# Side-chain swaps in a minibinder against a clan AA aspartic protease

The target is a clan AA aspartic protease from a Chloroflexota bacterium, or possibly one domain of it: MRNPDGGLEAWVTVPIIDAYGELQLFEAIVDTGFTGWLTLPESDIRRLGLVHAGHRYSITASGNAERFEFYRAWVSWHDQLYWVEVFQSIDQPLLGMELLEGSNVALDAREGGEVIIEEVGSGLAT

The starting binder has 65 residues: QTVREFNEEMARGEKPPTDLLPEDAMTEEERREARAGGSPALLERVLRRLTISEFFAFLQRLRAQ

Here is the predicted structure of the unmutated complex.
């Protein structure tokens, strides 16, 4: 999938438990350069009713400290549940390496290319 | 208790209701820890191992409290 600004993006579905105990499906971009679990925009965080859990400061390329709010959520991934950190983002949602851990990621890096994420060892167990 | 309230307790590191955990999903050591009052870390470890169906059953028990 290609965004309006010309970059090619690999989107996947992330099932998240909302504040009412219902499973909601969200889309996020696979980002192997993001070492956390997940980012979501404020509107999705508010709609899901995610619990505010604090903030962190990180130094940007300009050298300025920026404040990043984070939240917590139960996420269903590979038929398991994870109590993950969700950072508030201004931009599109990202799926990071913490959630990808233990997965094989295969993608066709082209417009309309397939993205396949499978648990390592899935279907090979004996 | 509501799912929101439960999530808030988890995020604050409070003692959530470990007595609602399915005993069959716990090791013997974990059952002893739960009987001794439990911890948020125990709850997280056990809940992460549940199937989605078992997790929703836990949430139903939570709401019934």
């Amino acid at each position: 999938m290609r965004n309006p600004d010309g970059g090619l993006e690999a989107w996947v579905t992330v099932p998240i438990i909302d504040a009412y105990g219902e499973l909601q499906l969200f889309e996020a971009i696979v980002d192997t350069g993001f070492t956390g679990w997940l980012t979501l925009p404020e509107s999705d965080i508010r709609r899901l009713g995610l619990v505010h859990a604090g903030h962190r400061y990180s130094i940007t390329a300009s050298g300025n400290a920026e404040r990043f709010e984070f939240y917590r959520a139960w996420v269903s991934w590979h038929d398991q549940l994870y109590w993950v950190e969700v950072f508030q983002s201004i931009d599109q949602p990202l799926l990071g390496m913490e959630l990808l851990e233990g997965s094989n990621v295969a993608l066709d890096a082209r417009e309309g290319g397939e993205v396949i994420i499978e648990e390592v060892g899935s279907g090979l167990a004996t | 208790q509501t799912v929101r309230e439960f999530n808030e307790e988890m995020a604050r590191g409070e003692k959530p209701p470990t007595d609602l955990l399915p005993e069959d999903a716990m090791t013997e050591e974990e059952r002893r820890e739960a009987r001794a009052g439990g911890s948020p870390a125990l709850l997280e470890r056990v809940l992460r191992r549940l199937t989605i169906s078992e997790f929703f059953a836990f949430l139903q028990r939570l709401r019934a409290q």

The site consists of strands and adjoining loops. The target offers aromatic side chains, including Trp74 and Trp83, and aliphatic ones at Ile17, Val51 and Leu81, along with a loop containing Ala19 and Tyr20. The binder meets this surface with helices 1, 3 and 4.

All structures and binding effects here are a prediction model's presumably reasonable guesses, not measurements. Each mutant is made from the best design so far, called the parent sequence.

## A11W

Swapped into the parent sequence, A11W is predicted to impair binding severely. Ala11, in binder helix 1, rests against target Val51, whereas the mutant cannot be placed reliably on the target. The bulky indole ring probably lacks room here.

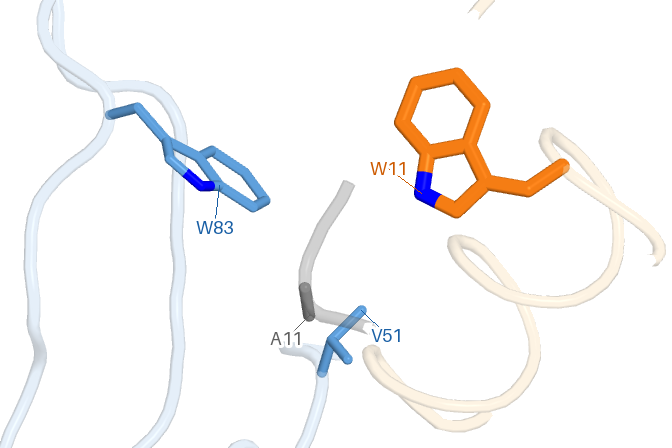
A11W overlaid on the parent's pose, with the old side chain gray, the new one orange, and target Val51 and Trp83 blue. Only one of the repeated predictions is pictured each time, with dashes for its possible hydrogen bonds; only those that persist from model to model count as bonds in the text.

## E8I

With E8I, the modelled association seems to hold. Both side chains reach from helix 1 to target Val51, so trading a charge for a hydrocarbon apparently adds little. The parent sequence keeps Glu8.

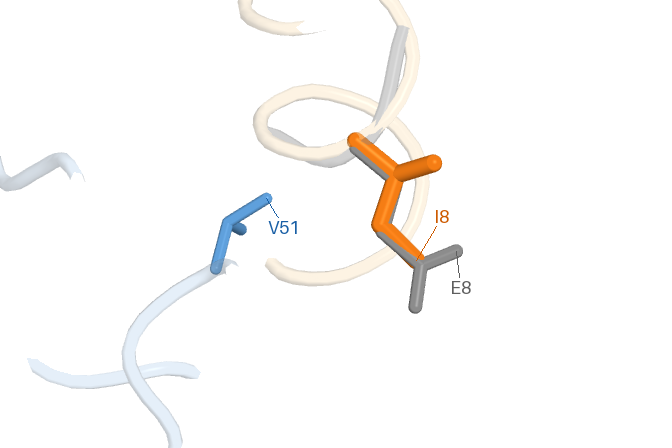
E8I beside target Val51.

## N7I

If the binder takes on N7I, its predicted engagement with the target is enhanced. This helix 1 position lies against target Val51 and Trp83 before and after, but isoleucine probably suits these nonpolar neighbors better than a polar amide does. Although binder Val3 loses contact with target Ala19, and binder Ala11 with target Val51, the swap is carried forward.

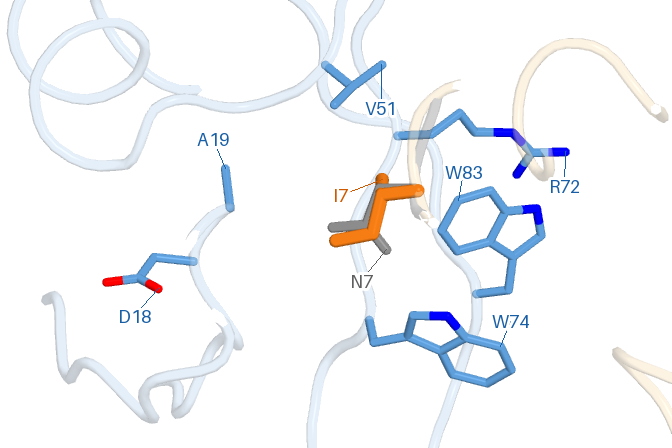
N7I among target Ala19, Val51, Trp74 and Trp83.

## L47P

L47P is expected to make a far looser binder than the parent sequence. Leu47 in helix 3 meets target Trp74, and the mutant has no dependable bound arrangement. Proline lacks the amide hydrogen that a helix needs, so it may distort the helix as well as remove leucine's packing.

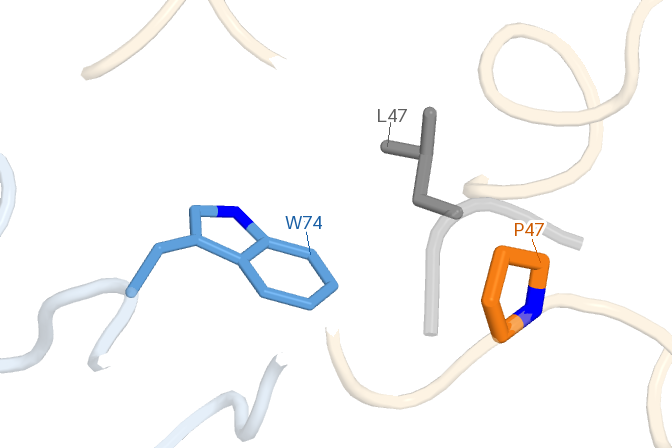
L47P overlaid on the parent's pose near target Trp74.

## L50T

Introduced into the parent sequence, L50T boosts predicted binding and is kept. Leu50, in a binder loop, only grazes target Leu81, and threonine brushes target Asp79, Gln80 and Leu81. Elsewhere, binder Glu44 gains contact with target Trp74, and binder Ile52 with target Leu81. A small polar residue may suit this lightly engaged loop better than leucine.

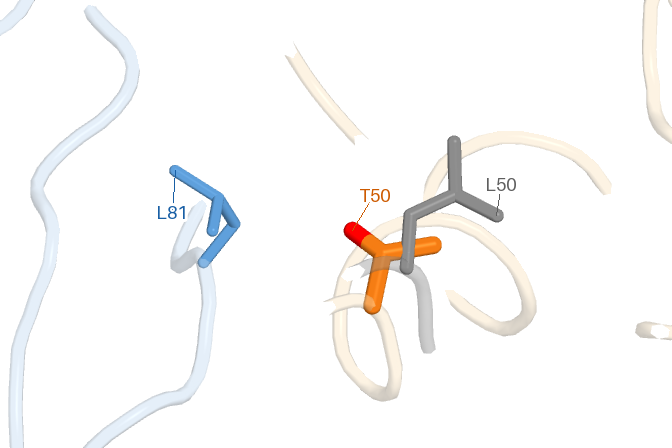
L50T beside target Leu81.

## F6P

With F6P, the computed association deteriorates sharply. Phe6 in helix 1 leans on target Trp74, but the mutant yields no convincing complex. Losing the ring and disturbing the helix could both contribute.

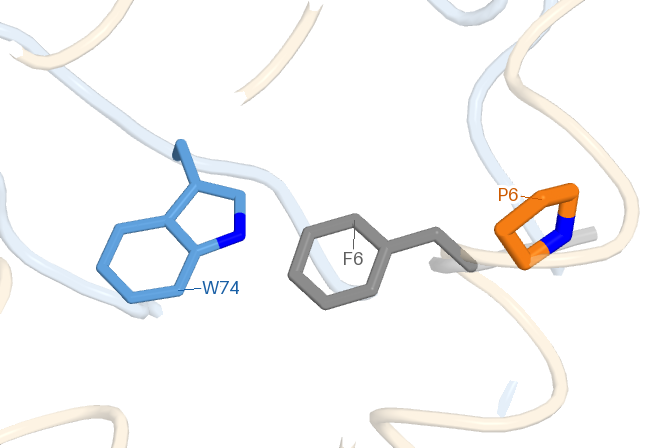
F6P overlaid on the parent's pose near target Trp74.

## M10H

If the binder takes on M10H, its engagement is expected to be greatly impaired. Met10 in helix 1 lies against target Trp83, and with histidine the binder's placement becomes uncertain. A flexible, nonpolar chain probably fits this aromatic surface better than a rigid, polar ring.

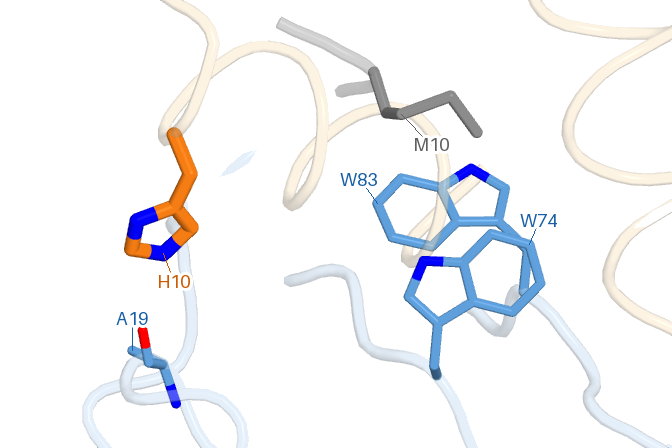
M10H overlaid on the parent's pose near target Ala19, Trp74 and Trp83.

## R4I

R4I makes a much looser binder in the prediction. Arg4 in helix 1 forms a backbone-to-backbone hydrogen bond with target Ala19 and also bonds to the backbone of target Gly49. Isoleucine merely rests against Ala19, which apparently cannot compensate for the lost hydrogen bonds.

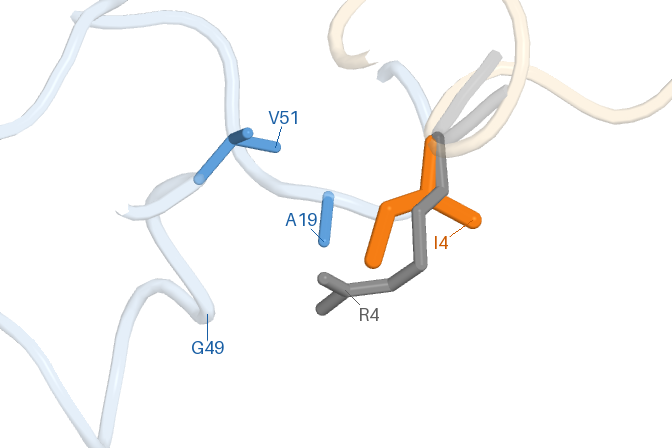
R4I with target Ala19, Gly49 and Val51.

## F56W

Swapped into the parent sequence, F56W impairs modelled binding. Phe56 in helix 4 nestles against target Ile17 and Leu23, while tryptophan only skims target Gly21 and Glu22. The larger ring seems not to fit the hydrophobic patch, and a new contact between binder Ala11 and target Arg72 does not offset the loss.

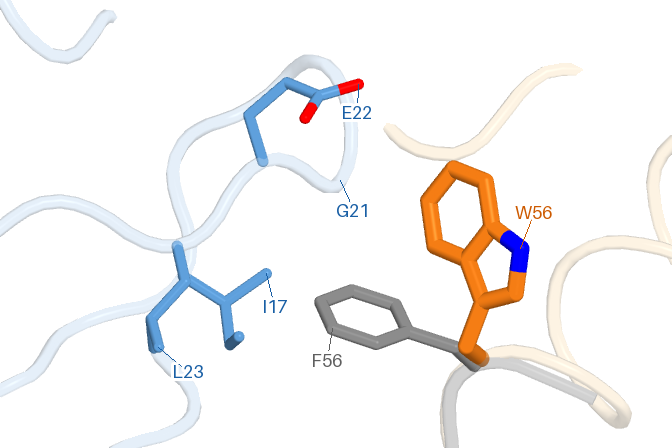
F56W with target Ile17, Gly21, Glu22 and Leu23.

## E44Y

With E44Y, the predicted association deteriorates. Tyrosine, like Glu44 in helix 3, contacts target Trp74 and Trp83, so the local partners do not explain the result. Binder Arg48 does lose its packing against target Tyr82, which suggests an indirect cost.

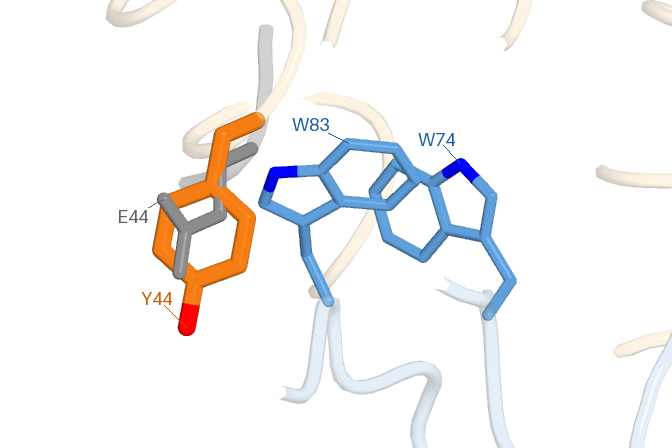
E44Y with target Trp74 and Trp83.

## R4W

If the binder takes on R4W, its computed engagement is severely impaired. No reliable complex emerges to compare with the parent's hydrogen bonds to target Ala19 and Gly49. Tryptophan, like isoleucine, presumably cannot replace arginine as a long, flexible hydrogen-bond donor.

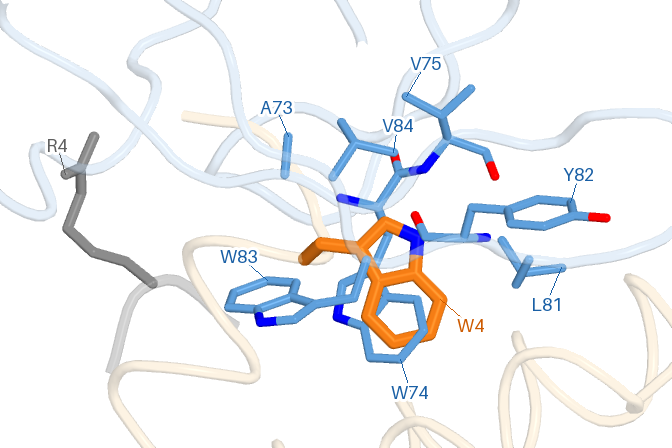
R4W overlaid on the parent's pose, with target residues including Trp74, Leu81 and Trp83.

## T50N

T50N is predicted to leave the binder neither tighter nor looser. Asparagine keeps the loop's glancing contacts with target Asp79, Gln80 and Leu81, although binder Ile52 stops packing against Leu81. This suggests that the earlier gain from threonine owes more to polarity than to that packing. Thr50 stays in the parent sequence.

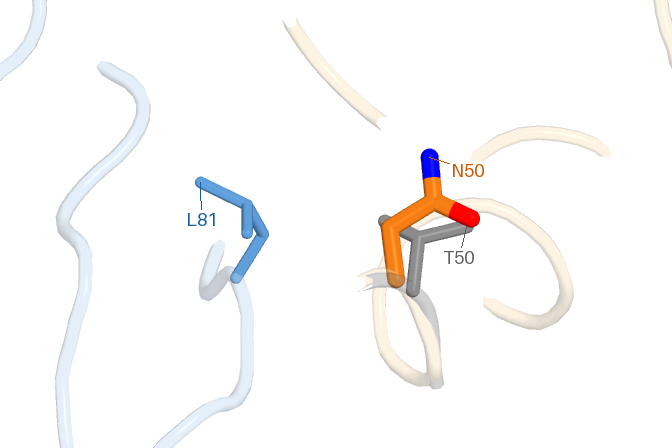
T50N beside target Leu81.

## F55V

Placed in the parent sequence, F55V greatly weakens predicted binding. Phe55 in helix 4 spans target Ile17, Trp74 and Leu81, whereas the mutant finds no well-defined position on the target. Valine is probably too short to bridge these residues.

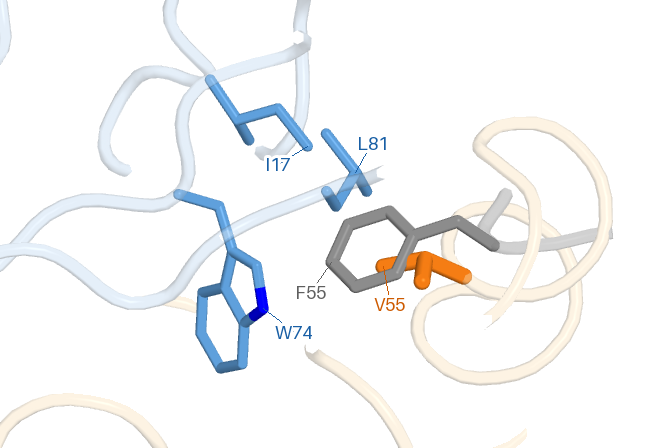
F55V overlaid on the parent's pose near target Ile17, Trp74 and Leu81.

## A11V

With A11V, the modelled association seems to improve. In the current parent sequence, Ala11 scarcely reaches target Val51, Ala53 and Trp83, while valine settles against target Ala53, Arg72 and Trp83. Together with A11W, this suggests a gap with room for a small branched side chain but not an indole. The swap is carried forward.

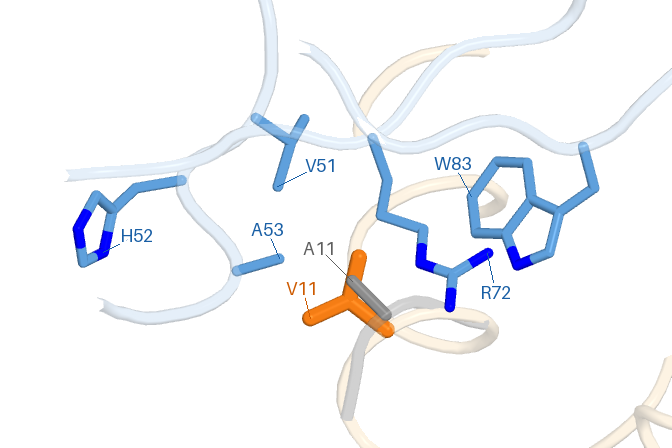
A11V among target Val51, Ala53, Arg72 and Trp83.

## E44V

If the binder takes on E44V, its engagement is predicted to suffer badly. Glu44 lies against target Trp74 and Trp83, but valine makes no persistent target contact. Binder Arg48 also loses its packing against target Gln80 and its backbone hydrogen bond with target Leu81. Both swaps at position 44 thus disturb Arg48, and valine's short reach may explain why it fares worse than tyrosine.

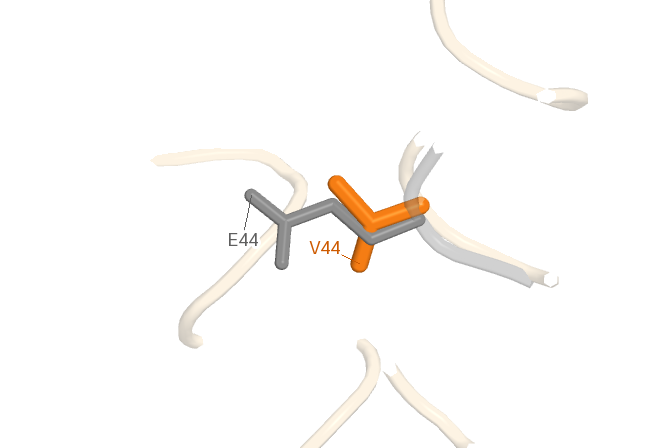
E44V with the parent overlaid on the mutant's pose and no target residue drawn.

## R4V

R4V is expected to make a looser binder than the parent sequence. Valine touches target Ala19 and retains the backbone hydrogen bond to it, perhaps explaining a milder penalty than isoleucine's. The bond to target Gly49 is again missing, and binder Phe6 and Arg48 lose contact with target Trp74 and Gln80, respectively.

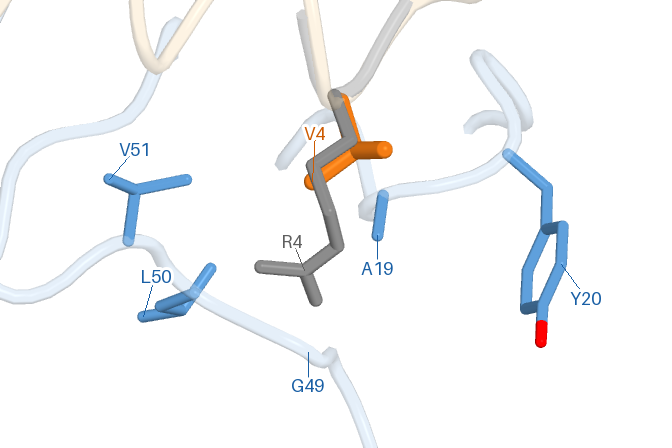
R4V with target Ala19, Tyr20, Gly49 and Val51.

## I7F

Swapped into the parent sequence, I7F leaves predicted binding about the same. Phenylalanine keeps isoleucine's contacts with target Val51 and Trp83 and adds target Asp18, Ala19 and Trp74. Binder Val11 gains target Val51, while binder Ile52 replaces binder Phe56 against target Ile17. The wider contact brings no clear benefit, so Ile7 stays.

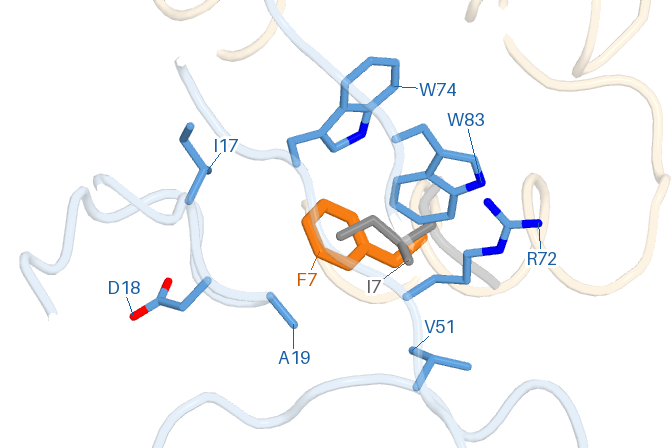
I7F among target Asp18, Ala19, Val51, Trp74 and Trp83.

## The resulting design and the target's preferences

The best design, N7I+L50T+A11V, is predicted to bind far better than the starting one: QTVREFIEEMVRGEKPPTDLLPEDAMTEEERREARAGGSPALLERVLRRTTISEFFAFLQRLRAQ

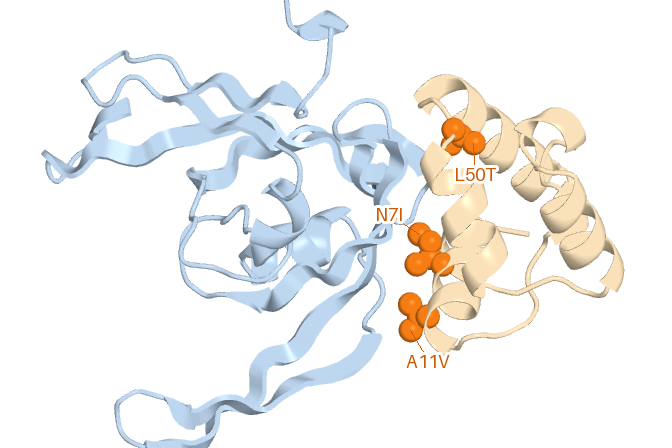
The whole final complex, with the target pale blue, the binder pale orange and the N7I+L50T+A11V side chains as orange spheres.

The predictions favor nonpolar side chains of suitable size around target Trp74 and Trp83. Binder helix 1 supplies Phe6, isoleucine or phenylalanine at position 7, Met10 and a compact Val11, while helix 3 adds Leu47. In helix 4, Phe55 and Phe56 together cover target Ile17, Leu23 and Leu81.

They also favor particular polar residues on the binder: Arg4 for hydrogen bonds to the target backbone, threonine or asparagine at loop position 50, and Glu44, which appears to support Arg48 against the target's Gln80–Tyr82 strand. Binder position 8 accepts either glutamate or isoleucine.

The binder swaps they disfavor are proline at helical positions 6 and 47, tryptophan at 11 and 56, histidine at 10, valine at 55, and hydrophobic replacements for Arg4 or Glu44.